Scientist: The target is [ribosomal protein bS18]-alanine N-acetyltransferase from Oscillospiraceae, possibly just one domain of it, and the binder is an 84-residue minibinder.

Target sequence: MLPAHLEQVKALLDLCFGDSAWTMESLRSQLDKSDSRCTVAVEYDRIIGFLAFEQVLDEGSIVEVAVHPDCRRKGIARSLITAAIQSAEGLDSIFLEVRESNTSAIRLYESLGFERIGVRKGYYQKPKEDAVIMNLSISVCNAPNP

Starting design: SRLLRQLARLFKELFRMMKEFGVDPREVEKMLKKARSARDYRNLLRPTLKAIRYSKNPNQRQHRQLKDAAATILRVIYEAEAAQ

Here is the predicted structure of the unmutated complex.
């Protein structure tokens, strides 16, 4: 993700999250973190997807996923997440939080092999909502290919 | 060494924030008192992340702050290991 993408990514986040979207300052900060990888999905010159992925030791974290509303159900979120997993080195597990009401995202994560492991009460604001904690174990899928 | 003293300070600050946000550092805080090397501090980080991960108390902002502190600690651990 290049600095030239910041304006479009900010606009995408505003469209997806409204008042809960990251500020431009927070988005710039996420790009500058050494443990962070931010990736975008591009269609022609348009940014239609965004992923913020972090890794500390062998633990990955999906921090934010956004897909343009007009481009949903095209596997863009799945592609971004799969690419982040494939490009990560030394990754053993991935964790994330998701709004309990976000059943479509939960279904997507489950289809990728994530499992529900807990709940954090009142984790989100505007509106206040519990988070489901989900986990994907990478080392369990380390079967050799022929 | 300077980096090892910095690691001790960073872990103490992380544990202080954990307690403020309702995340109990439990046995990991005791392990800090025995840490002497970069490897000892690296061995502290994984159980610290586990305590944060399985806690039900931090809200999103607090959780972000804890994760940022842990990432900073890891960066300093790498610096300390490279300086050996």

How does the binder sit?

Colleague: The structures and binding effects here all come from prediction, so they are plausible estimates rather than measurements. The binder uses helices 3 and 4 and the loop between them. Its L45, L49 and L74 lie against the target's V56 and L57, while its R46, R53, R64 and D68 form salt bridges with the target's D58, E59, E54 and K33, respectively. The connecting loop and the adjoining helix ends meet the target's R120, Y123 and Y124.

Scientist: The first trial is R46K, in helix 3, where the arginine pairs with the target's D58. What happens?

Colleague: Predicted affinity is about the same, so the starting design remains the running best. Lysine keeps the salt bridge, suggesting that either positive side chain serves. The binder's K67 also loses its hydrogen bond to the target's S61, at no evident cost.

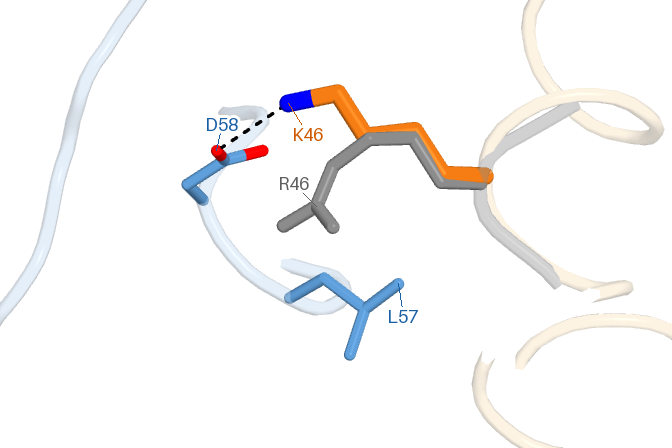
R46K beside the target's L57 and D58, with the old side chain in gray, the new one in orange and target residues in blue. Here and below, any dashes link polar atoms that lie close in one sampled model; some don't hold up in repeat predictions, and the text doesn't count them.

Scientist: What about Q60K, in helix 4? The glutamine rests against the target's Y123 and Y124, and its backbone hydrogen-bonds to that of Y123.

Colleague: There is no real change in predicted affinity, and the mutation is left out. Lysine keeps the backbone bond and reaches both tyrosines, probably because its long stem can lie against the rings much as glutamine's does.

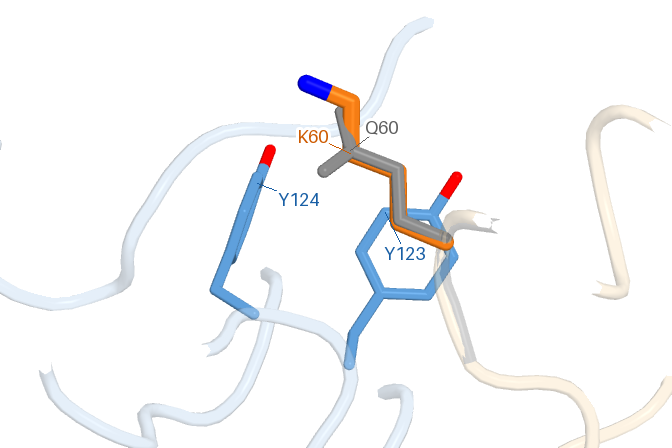
Q60K with the target's Y123 and Y124.

Scientist: In L74A, also in helix 4, the leucine being replaced sits against the target's V56 and L57. How does that fare?

Colleague: Predicted affinity is higher, and L74A becomes the running best. Alanine only grazes the target's V56, so added contact at this position doesn't explain the gain. Leucine may be too bulky here, and trimming it may let the helix settle more comfortably.

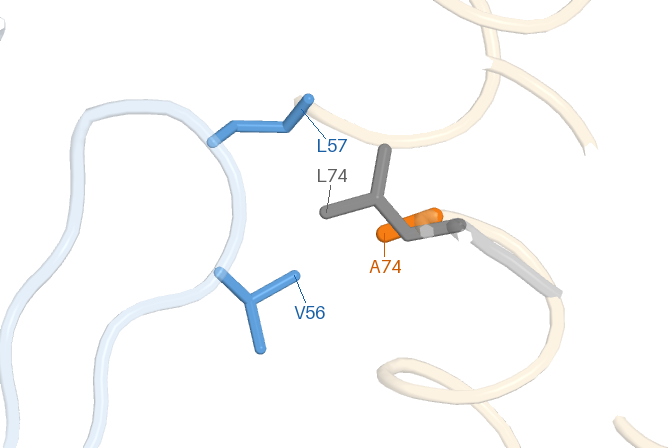
L74A with the target's V56 and L57.

Scientist: On that background, L45N changes a helix 3 leucine that leans on the target's L57. What is the result?

Colleague: It gives lower predicted affinity and is dropped. Asparagine hardly reaches L57, and a short polar amide is probably a poor partner for that hydrophobic side chain. Elsewhere, the binder's K67 loses a salt bridge it makes to the target's E54 in the running best, and the binder's D68 comes close to that same acid. Both could add to the loss.

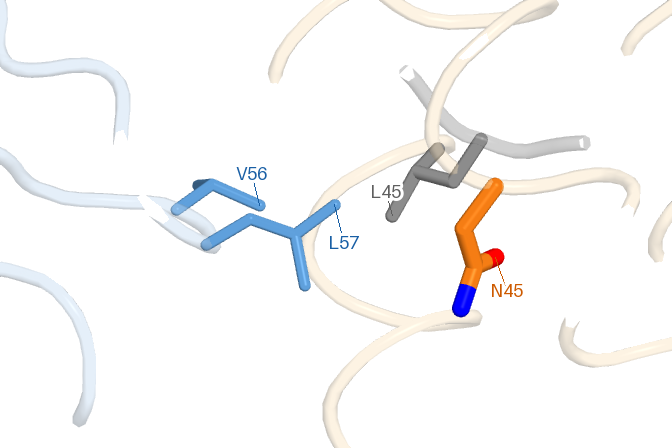
L45N with the target's V56 and L57.

Scientist: R75E reverses a charge in helix 4, where the arginine just brushes the target's S34. Does it matter?

Colleague: Predicted affinity holds level, and the running best stays. Glutamate forms a hydrogen bond to S34, but such a bond may gain little over those both groups can make with water.

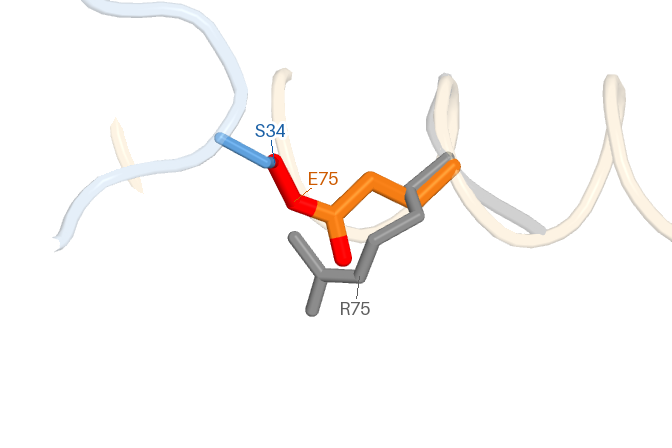
R75E with the target's S34.

Scientist: And Y78W, further along helix 4? The tyrosine has only a glancing contact with the target's L57.

Colleague: The two versions are similar in predicted affinity, so tyrosine stays. Tryptophan finds no consistent contact with the target, and the original touch is apparently too light to be missed.

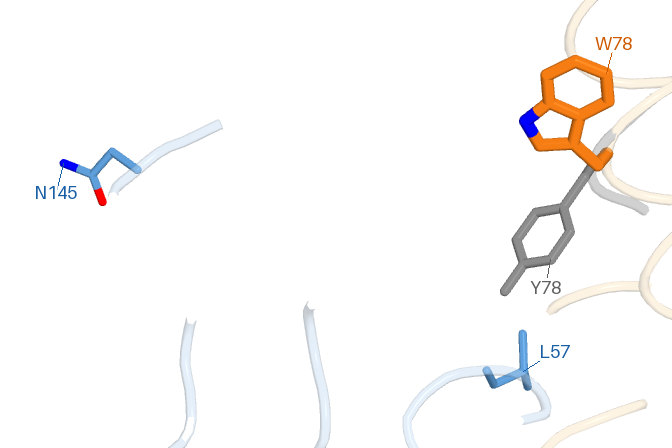
Y78W with the target's L57 and N145.

Scientist: I52L is in helix 3, where the isoleucine's backbone hydrogen-bonds to the target's R120. How does it compare?

Colleague: Predicted affinity is essentially unchanged, and isoleucine is retained. Leucine makes the same bond, as one would expect when the contact uses the main chain.

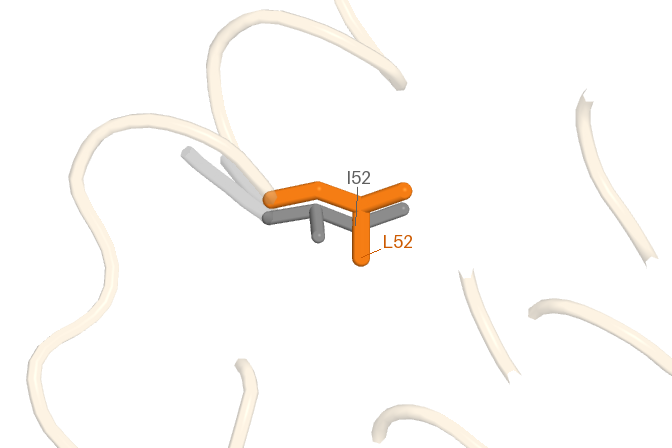
I52L, with no target residue near enough to be drawn.

Scientist: Q60E puts an acid in place of the glutamine that meets the target's Y123 and Y124 and bonds to the Y123 backbone. What does that do?

Colleague: It leaves predicted affinity about where it is, and is not adopted. The backbone bond and both tyrosine contacts persist. With glutamine, lysine and glutamate performing alike, charge seems unimportant here.

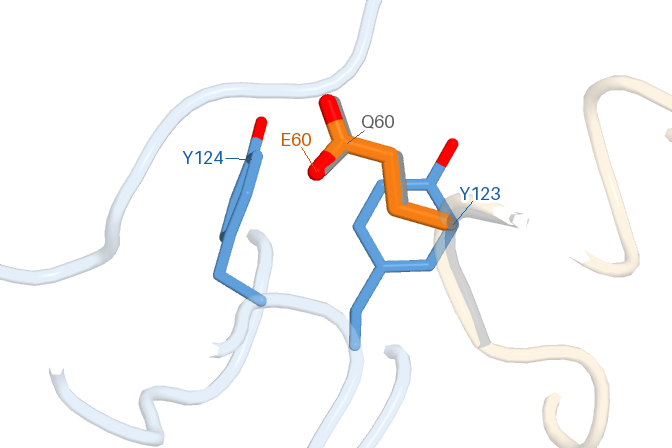
Q60E with the target's Y123 and Y124.

Scientist: In the binder's connecting loop, K56 skims the target's V119, R120 and K121. What comes of K56R?

Colleague: No appreciable shift in predicted affinity, so lysine stays. Arginine skims the same residues and the target's G118 too, but these contacts are probably too faint to count.

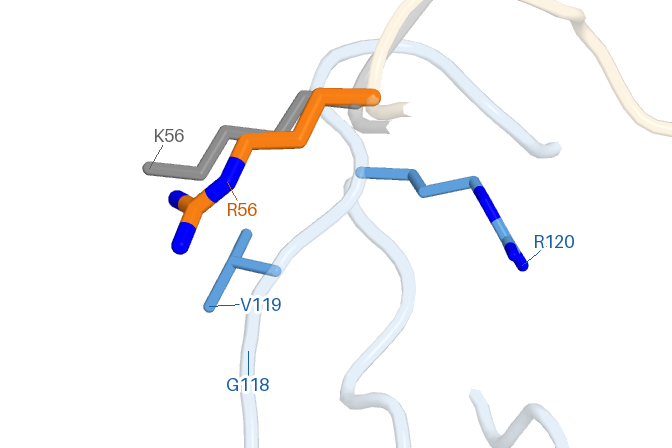
K56R with the target's G118, V119 and R120.

Scientist: Y54F removes the hydroxyl from a binder tyrosine in helix 3, which in the running best lies against the target's I117. What follows?

Colleague: Predicted affinity is comparable, and the running best is unchanged. Phenylalanine has no lasting contact with the target, which suggests that the I117 contact contributes little.

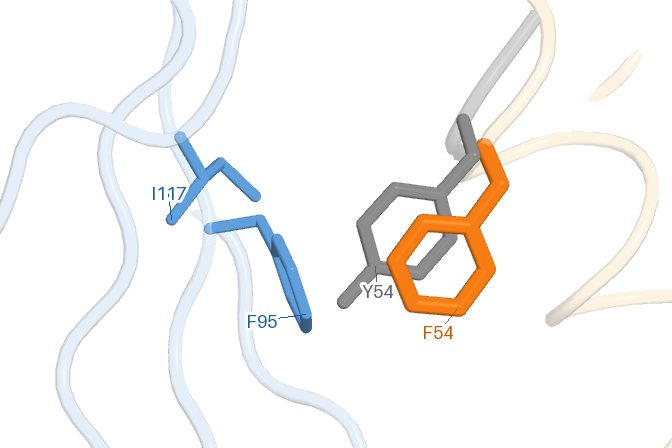
Y54F with the target's F95 and I117.

Scientist: How about R42E, in helix 3? That arginine only lightly meets the target's L57.

Colleague: The mutation is neutral for predicted affinity and isn't carried forward. Glutamate sits more fully against L57, and the binder's R46 now rests there too. The contacts don't explain why this brings no gain.

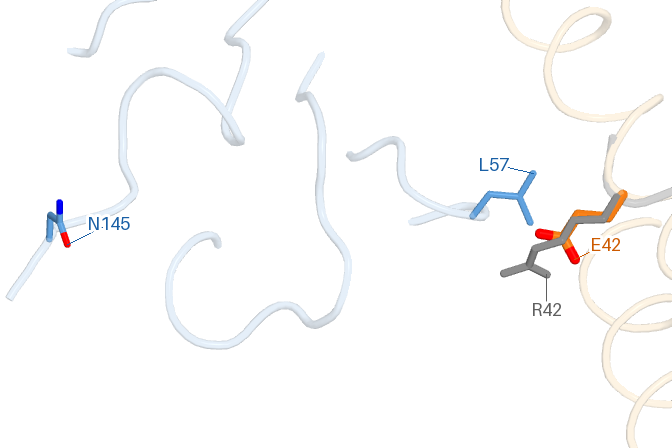
R42E with the target's L57 and N145.

Scientist: K56V swaps the binder's loop lysine, with its faint contacts to the target's V119, R120 and K121, for a short branched residue. What is the effect?

Colleague: Predicted affinity hardly moves, and lysine remains. Valine grazes the same residues. Since lysine, arginine and valine all serve, this position appears to need neither length nor charge.

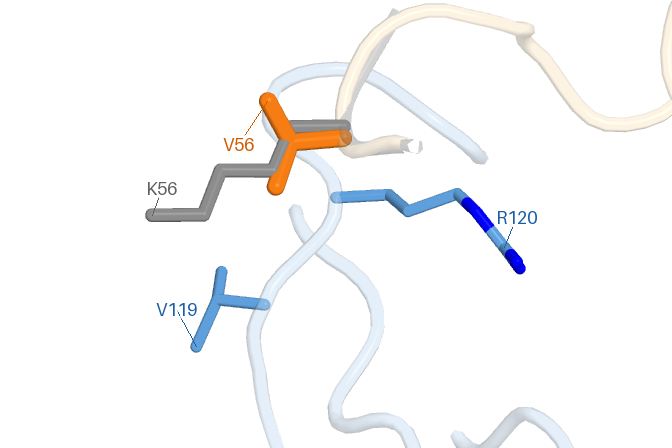
K56V with the target's V119 and R120.

Scientist: Then Q60P. The glutamine, again, touches the target's Y123 and Y124 and shares a backbone hydrogen bond with Y123. How does proline do?

Colleague: Predicted affinity is far lower, and the mutation is discarded. Proline still touches Y123, but the backbone bond and the Y124 contact are gone. The binder's N59 and H63 no longer nestle against Y123, and its K67 loses the salt bridge to the target's E54. Unlike glutamine, lysine and glutamate, proline has no backbone NH to donate, and its ring restricts the chain. Losing that anchor probably unsettles the surrounding interface.

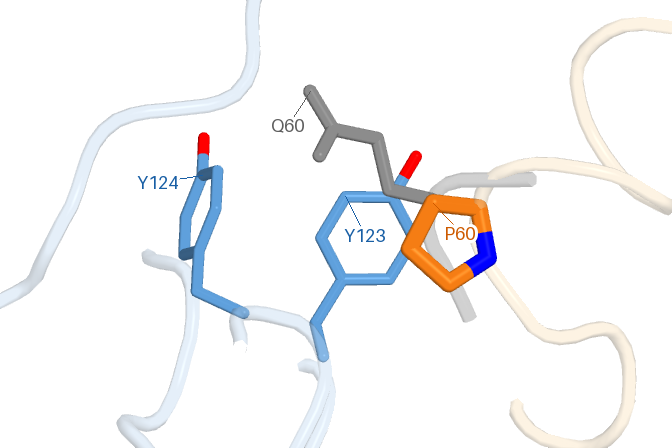
Q60P with the target's Y123 and Y124.

Scientist: K67M, in helix 4, replaces the lysine that forms a salt bridge with the target's E54 and a hydrogen bond with its S61. Where does that leave the design?

Colleague: With higher predicted affinity, making L74A/K67M the running best. Methionine gives up both bonds and only brushes the target's V56 and S61. Other binder residues gain contacts: K50 pairs with the target's E59, R53 hydrogen-bonds to S61, and H63 lies against the target's R120. Lysine may pay more to shed water here than its bonds return, while an uncharged chain of similar length avoids that cost and perhaps lets other residues engage.

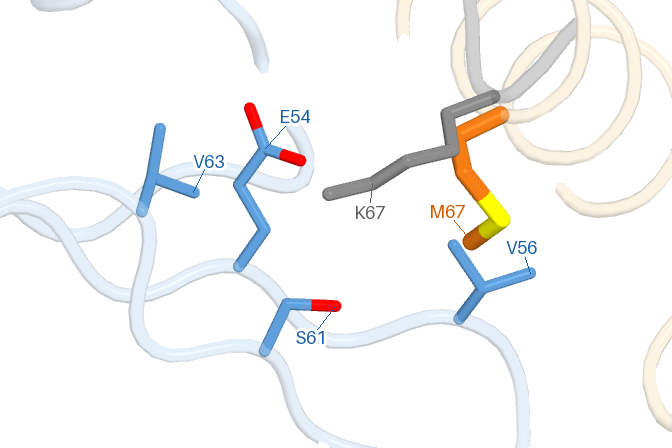
K67M with the target's E54, V56, S61 and V63.

Scientist: From there, A74V enlarges the binder's alanine, which now lightly touches the target's V56 and L57. What changes?

Colleague: Predicted affinity stays much the same, so alanine is kept. Valine fits against the target's V56, and the binder's K56 gains a backbone bond to the target's K121. Meanwhile the binder's K50 loses its salt bridge to E59, and its H63 loses a hydrogen bond to Y123. These changes may offset each other, and position 74 seems to suit residues smaller than leucine.

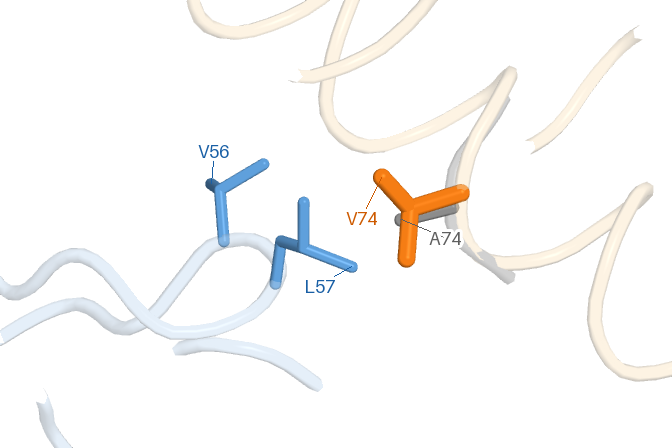
A74V with the target's V56 and L57.

Scientist: S55A is in the binder's loop, where the serine's backbone hydrogen-bonds to the target's R120. What is predicted?

Colleague: Similar affinity, so serine stays. Alanine keeps that bond, and the binder's K56 gains a backbone bond to the target's K121. The binder's I52 loses its bond to R120, P58 comes away from R120, and H63 loses its bond to Y123. The loop appears able to rearrange its contacts at little cost.

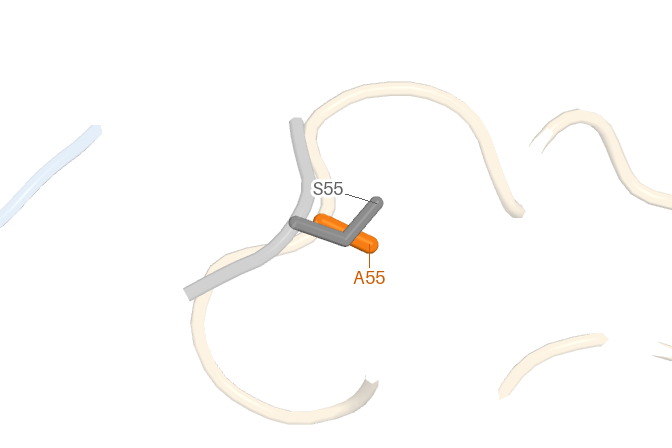
S55A, with no target residue within drawing range.

Scientist: R75N puts an amide in place of the helix 4 arginine that brushes the target's S34. How does it come out?

Colleague: About even in predicted affinity, and it is not taken up. Asparagine hydrogen-bonds to S34, while the binder's Y78 settles against the target's L57 and bonds to its backbone. As with glutamate, a bond to S34 seems to add little.

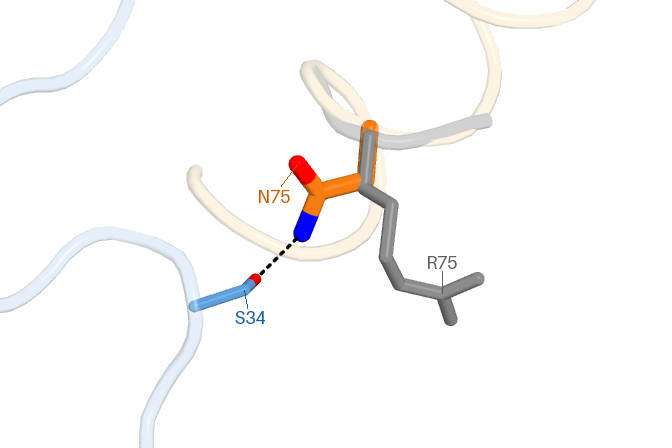
R75N with the target's S34.

Scientist: Which design is best overall?

Colleague: L74A/K67M, with far higher predicted affinity than the starting design and a confidently modelled interface.

Final design: SRLLRQLARLFKELFRMMKEFGVDPREVEKMLKKARSARDYRNLLRPTLKAIRYSKNPNQRQHRQLMDAAATIARVIYEAEAAQ

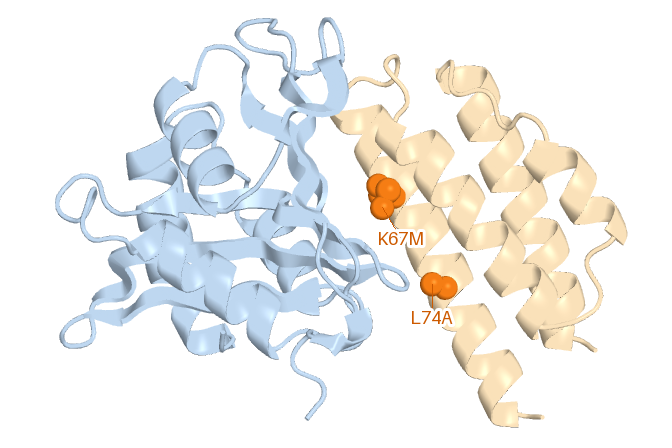
The whole final complex, with the target in pale blue, the binder in pale orange and the side chains that differ from the start as orange spheres.

Scientist: So what does this target want from a binder?

Colleague: The predictions favor hydrophobic cover for the target's V56 and L57, supplied by the binder's L45 and L49, with a small residue such as alanine or valine at 74. At binder position 67 they favor methionine over lysine, despite lysine's polar bonds. At 60 they favor a residue that can make the backbone bond to the target's Y123 and reach Y124, whatever its charge.

Around these, the modelled interface pairs arginine or lysine at binder position 46 with the target's D58. The binder's K50 and R53 pair with E59, its R64 with E54 and its D68 with K33, while its H63 meets R120 and Y123. Apart from 46, those positions are not varied, so their individual worth is uncertain. Binder positions 42, 52, 54, 55, 56, 75 and 78 tolerate the substitutions tried. The predictions argue against asparagine at 45, the bulk of leucine at 74 and, most strongly, proline at 60.